Variants of a minibinder against a Mesorhizobium VbhA domain protein

The target was an antitoxin VbhA domain-containing protein from Mesorhizobium.

Target sequence: MPIRRKAEDSGVFDATEVALLNRVFDRLKVAGQSEHERETIASRILANYMAGVVDEDELVSVSKQALGR

Starting binder: MEELMERVHAFIGEFAKLYSKEQIEEVAKYIYEKVDEYVEEYANNKELSEEEAIDRIVLDVKIDAIIYVLILFNNN

Modelled complex:
Amino acid sequence: MPIRRKAEDSGVFDATEVALLNRVFDRLKVAGQSEHERETIASRILANYMAGVVDEDELVSVSKQALGR
Amino acid sequence: MEELMERVHAFIGEFAKLYSKEQIEEVAKYIYEKVDEYVEEYANNKELSEEEAIDRIVLDVKIDAIIYVLILFNNN
Repeated sequence: MPIRRKAEDSGVFDATEVALLNRVFDRLKVAGQSEHERETIASRILANYMAGVVDEDELVSVSKQALGR
Repeated sequence: MEELMERVHAFIGEFAKLYSKEQIEEVAKYIYEKVDEYVEEYANNKELSEEEAIDRIVLDVKIDAIIYVLILFNNN
């Protein structure tokens, strides 16, 4: 059974996926953001990715929404 | 627990493709601290098999490590 997909797809964060998330995060960070704000953005990107949003532009779009005022 | 550490080491190896040796040492230290934390948490859950506990630990560690790397290696 060549089953890499089961755990690796849902919980796999290989170098390609990490690089994608890193690019999304870089596009969303803003000068002057607090560490807490950056943590919130990072968590949102990952949550959206795990929910099935895997396109870079879509990830930026959905993760750009205000997470709190 | 040999399976847990094997999966953890493989995961750390993915970061080695992206980051410097110094960055990987810092991430690995964080990862091992989180592994210890989650092992203690799931060892107290007698309703989980060892295999189920390992899967949960690996997933939780990966989530924490990704967030850590994004913040630490992408801040200014």

Nothing here rests on a binding experiment; every structure and effect was predicted.

1. The first variant put aspartate in place of Ile71, which lay in the binder's third helix against target Arg38 and Glu39. Predicted binding was much weaker, and no reliable pose emerged. The isoleucine probably covered the nonpolar stems of those charged side chains, a poor job for a short carboxylate.

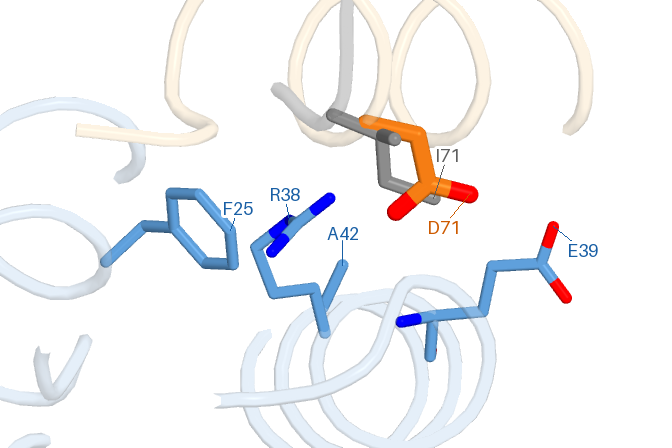
Aspartate (new, orange) in place of Ile71 (old, gray), overlaid on the starting pose, with target Phe25, Arg38, Glu39 and Ala42 (blue). Here and below, any dashes link polar atoms that lie close in one sampled model; the discussion ignores those that don't recur across predictions.

2. The parent, meaning the best design so far, was still the starting binder. It received aspartate in place of Glu14, a first-helix residue that touched target Asp14 and hydrogen-bonded to the backbone of target Ala15. This was predicted to be very harmful. The binder could not be placed with confidence; perhaps the shorter side chain no longer reached that backbone.

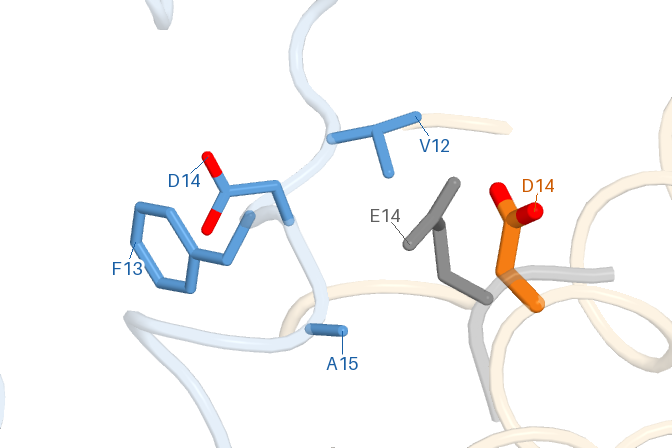
Aspartate in place of Glu14, with target Val12, Phe13, Asp14 and Ala15.

3. Next came tryptophan in place of both Arg7 and Ile66. Arg7, in the first helix, only grazed target Ala7, while Ile66, in the third, rested on target Phe13 and Leu46. The pair was predicted to diminish binding sharply, and the pose was uncertain. Crowding at position 66 seemed plausible, but neither substitution was tested alone.

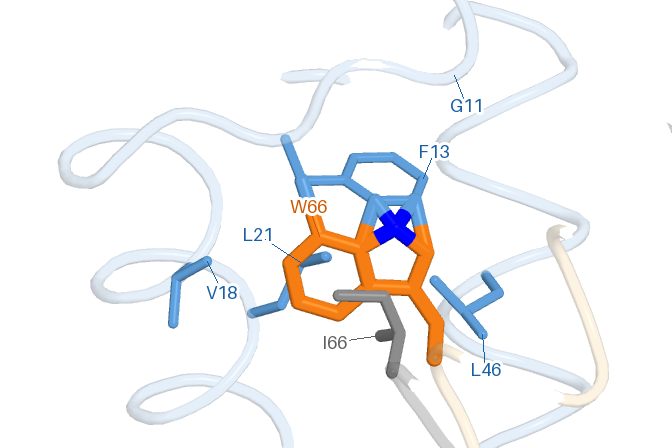
Tryptophan in place of Ile66, with target Phe13, Val18, Leu21 and Leu46.

4. This variant had methionine in place of Phe11, a first-helix residue in faint contact with target Phe13. It was predicted to bind more weakly and had no dependable pose. So marginal a contact explained little, though the ring may have supported the binder's own fold.

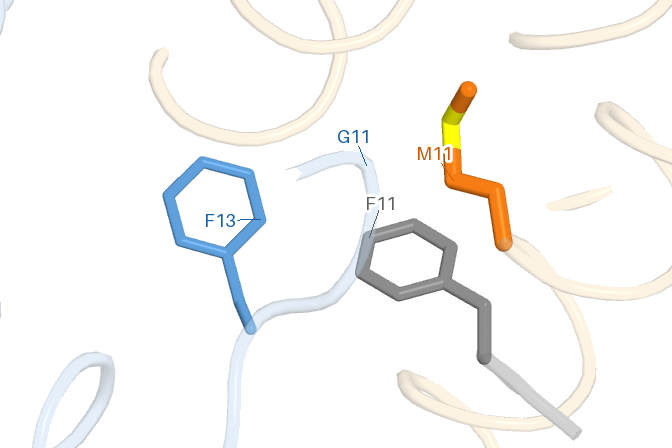
Methionine in place of Phe11, with target Gly11 and Phe13.

5. Arginine in place of Glu14 reversed the charge of the residue that met target Asp14 and the Ala15 backbone. Predicted binding was far weaker, with no trustworthy pose. Although arginine might have paired with the target aspartate, it could not accept a backbone hydrogen bond, which was probably the glutamate's role.

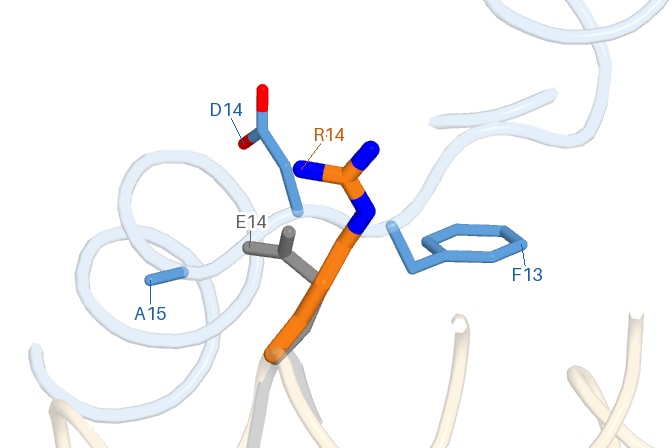
Arginine in place of Glu14, overlaid on the parent's pose, with target Phe13, Asp14 and Ala15.

6. Asparagine in place of Glu14 was combined with tyrosine in place of Ile71. The old residues had touched target Asp14 and Ala15, and target Arg38 and Glu39, respectively. The variant was predicted to bind much more weakly. Its contacts were unresolved, and either lost reach and charge at 14 or added bulk at 71 could have been responsible.

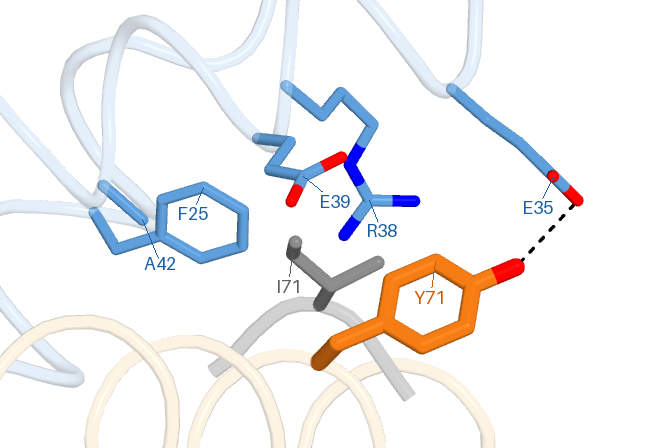
Tyrosine in place of Ile71, with target Phe25, Glu35, Arg38, Glu39 and Ala42.

7. Leucine went in place of Phe15, which leaned from the first helix onto target Val18. The substitution was predicted to boost binding, and this variant became the parent. Leu15 kept the Val18 contact, binder Leu18 now reached target Ala19, and binder Lys62 hydrogen-bonded to the backbone of target Val12. A smaller but still substantial hydrophobic side chain may have let the binder settle closer.

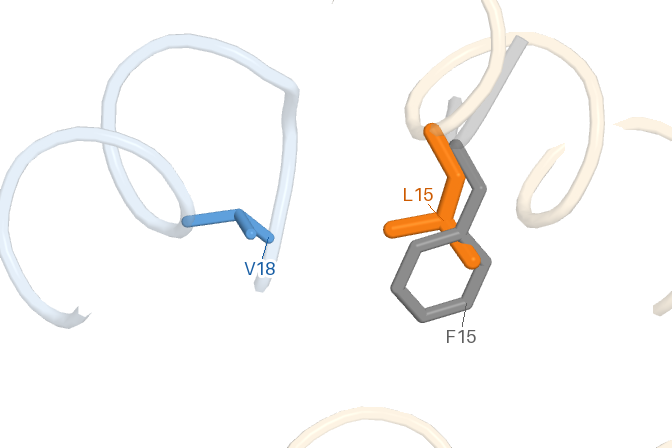
Leucine in place of Phe15, with target Val18.

8. Proline in place of Leu18 altered the end of the first helix, where the leucine covered target Ala15, Val18 and Ala19. This was predicted to be very harmful, and no convincing pose was found. Proline likely both distorted the helix and removed much of the packing surface.

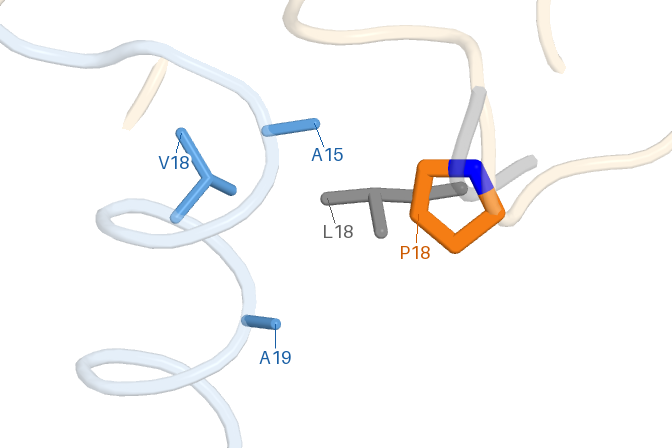
Proline in place of Leu18, overlaid on the parent's pose, with target Ala15, Val18 and Ala19.

9. Lysine in place of Arg7, which had no consistent target contact in this parent, came with alanine in place of Leu15, which touched target Val18. Predicted binding was far weaker, and the pose was unreliable. Alanine may have been too small to cover the valine, although a contribution from the lysine could not be excluded.

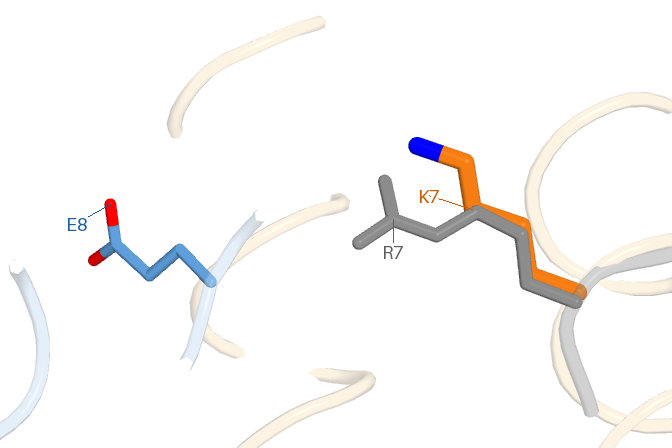
Lysine in place of Arg7, overlaid on the parent's pose, with target Glu8.

10. Tyrosine was tried in place of Glu14, still the partner of target Asp14 and the Ala15 backbone. It was predicted to diminish binding greatly, leaving no clear pose. A bulky, neutral ring presumably could not reproduce the carboxylate's hydrogen bond.

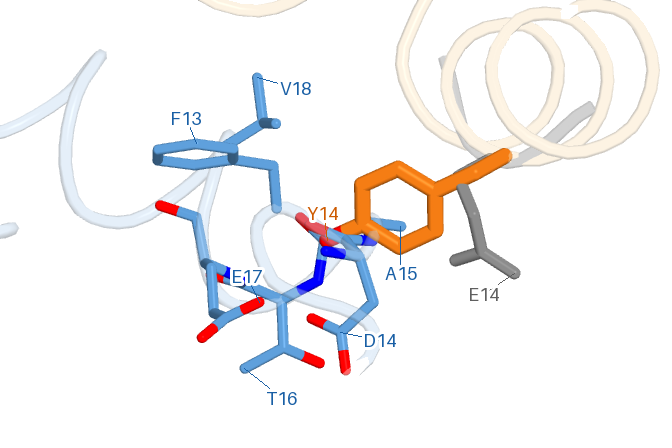
Tyrosine in place of Glu14, overlaid on the parent's pose, with target Phe13 through Val18.

11. The third helix received valine in place of Ile71 and histidine in place of Leu72. Ile71 lay against target Arg38 and Glu39, with a backbone hydrogen bond to the arginine; Leu72 had no lasting target contact. Predicted binding was stronger, and both substitutions were carried forward. Val71 kept both packing partners, His72 brushed target Glu35, and binder Lys62 lost its bond to target Val12. Valine's compact, nonpolar shape plausibly suited the site, but the gain could not be assigned to either substitution.

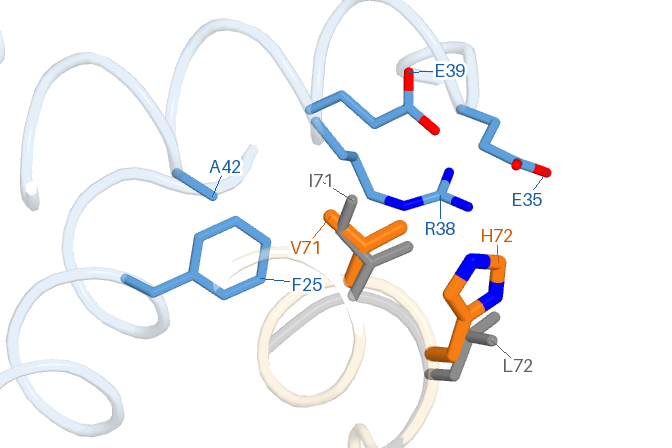
Valine in place of Ile71 and histidine in place of Leu72, with target Phe25, Glu35, Arg38, Glu39 and Ala42.

12. Glycine in place of Tyr19 accompanied phenylalanine in place of Lys62. The loop tyrosine skimmed target Val18 and Asn22, while the third-helix lysine touched target Phe13 and hydrogen-bonded to the backbone of target Gly11. Together they were predicted to be harmful. Gly19 made no regular contact, Phe62 met target Val12 and Phe13 without the hydrogen bond, and binder Leu18 lost target Ala19. The missing bond or a looser loop may have outweighed the new packing.

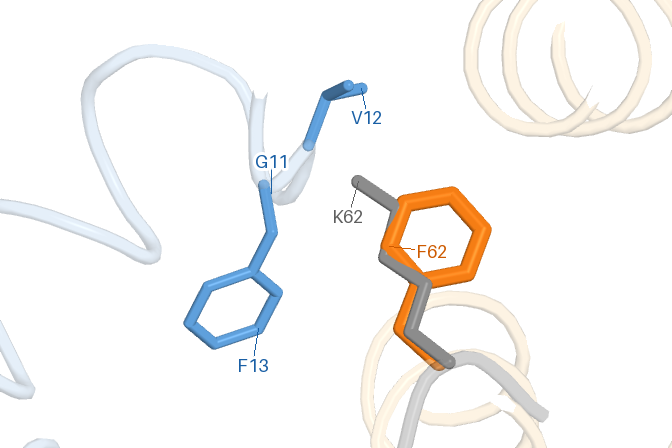
Phenylalanine in place of Lys62, with target Gly11, Val12 and Phe13.

13. Serine went in place of Met1 at the binder's amino terminus, and lysine in place of Ala53 in its third helix. Neither old residue had a persistent target contact. The variant was predicted to bind more tightly and became the parent. The new residues made no such contact either, although binder Asn74 gained packing against target Lys29. The contacts did not explain how these substitutions helped.

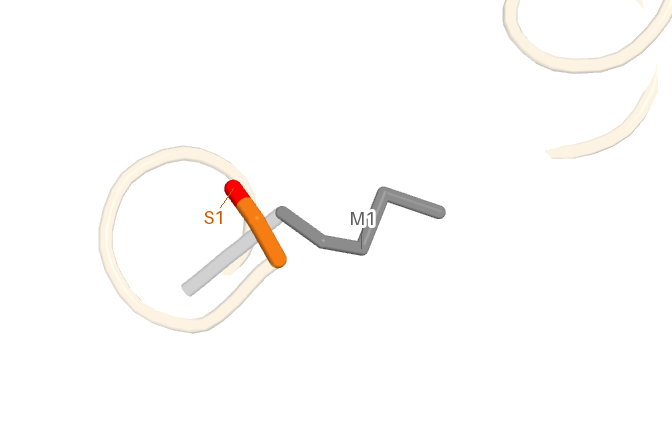
Serine in place of Met1, with no target residue near enough to draw.

14. Phenylalanine in place of Lys17, a first-helix neighbor of target Ala15, was paired with glutamine in place of Asn76, a tail residue with no regular target partner. Predicted binding was essentially unchanged, so the parent stayed. Phe17 still touched Ala15, Gln76 reached target Lys29, and binder Ile67 picked up target Leu46. These contacts apparently added little, or the two substitutions offset each other.

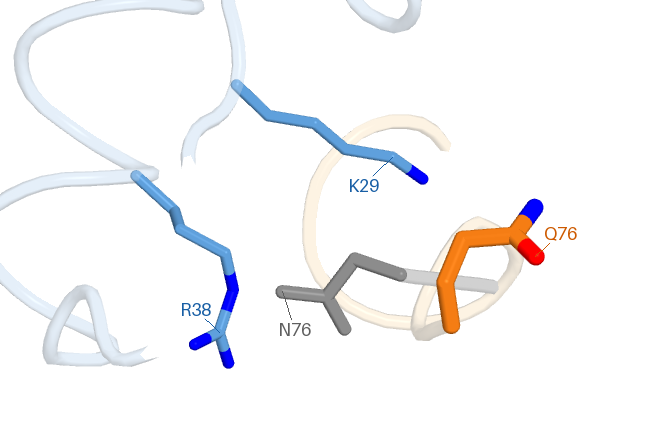
Glutamine in place of Asn76, with target Lys29 and Arg38.

15. This variant carried tryptophan in place of Glu14 and serine in place of Leu18. The glutamate had engaged target Asp14 and the Ala15 backbone, and the leucine target Ala15, Val18 and Ala19. Much weaker binding was predicted, with no credible pose. Probably both the hydrogen bond and the hydrophobic cover were lost, though their shares could not be separated.

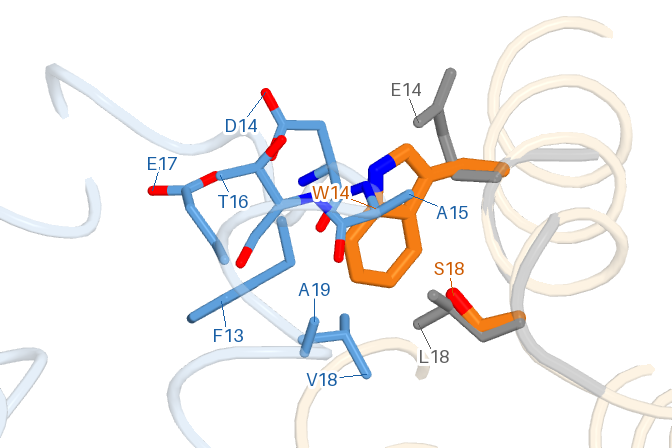
Tryptophan in place of Glu14 and serine in place of Leu18, overlaid on the parent's pose, with target Phe13 through Ala19.

16. Leucine went in place of Asn75, a residue in the binder's tail without stable target contact. It was predicted to be harmless but no improvement, and the parent was kept. Leu75 settled against target Asn22, while binder Asn74 lost its packing on target Phe25 and Lys29, suggesting a roughly even trade.

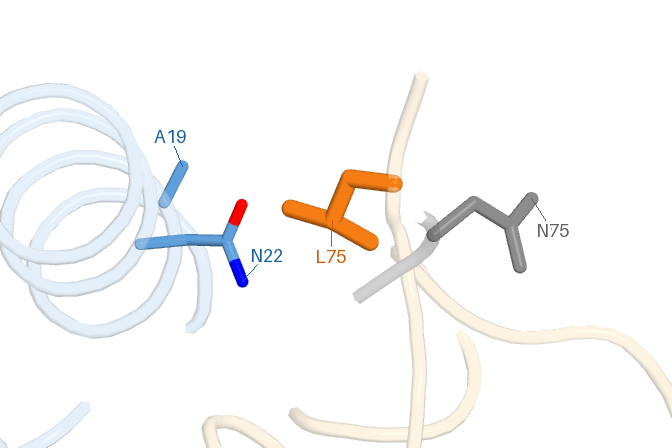
Leucine in place of Asn75, with the parent overlaid on the variant's pose, beside target Ala19 and Asn22.

The best design overall was variant 13, which differed from the start by Ser1, Leu15, Lys53, Val71 and His72. It was predicted to bind far more tightly than the starting binder, through a confidently modelled interface.

Its sequence: SEELMERVHAFIGELAKLYSKEQIEEVAKYIYEKVDEYVEEYANNKELSEEEKIDRIVLDVKIDAIIYVLVHFNNN

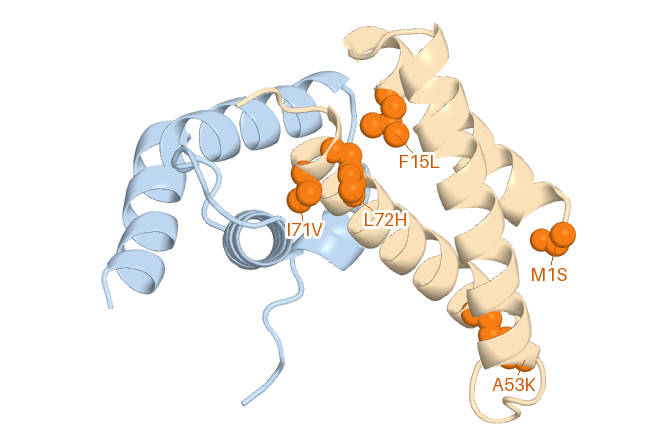
The whole final complex, with the target pale blue, the binder pale orange and side chains that differ from the start as orange spheres.

For this target, the predictions favored a largely hydrophobic face built from two helices and supported by hydrogen bonds. On the binder's first helix, they favored glutamate at 14, bonding to the backbone of target Ala15, and leucines at 15 and 18 over the patch formed by target Ala15, Val18 and Ala19.

On the third helix, binder Leu59, Ile63, Ile66, Ile67 and Leu70 covered a surface that included target Phe13, Leu21, Phe25, Ala42, Leu46 and Met50. None was varied alone, so the case for aliphatic side chains there rested mainly on the modelled contacts. Position 71 did best with a compact, branched, nonpolar residue, despite facing target Arg38 and Glu39. Binder Lys62 and, in the tail, Asn74 supplied hydrogen bonds to the target's Gly11 backbone and Lys29, respectively.

The predictions disfavored a shorter, positive or aromatic residue at binder position 14, methionine at 11, proline at 18 and aspartate at 71. On the less certain evidence of paired substitutions, they also argued against very small side chains at 15, 18 and 19, and against aromatic rings at 62, 66 and 71. Extra contacts from the last two tail residues brought no predicted gain.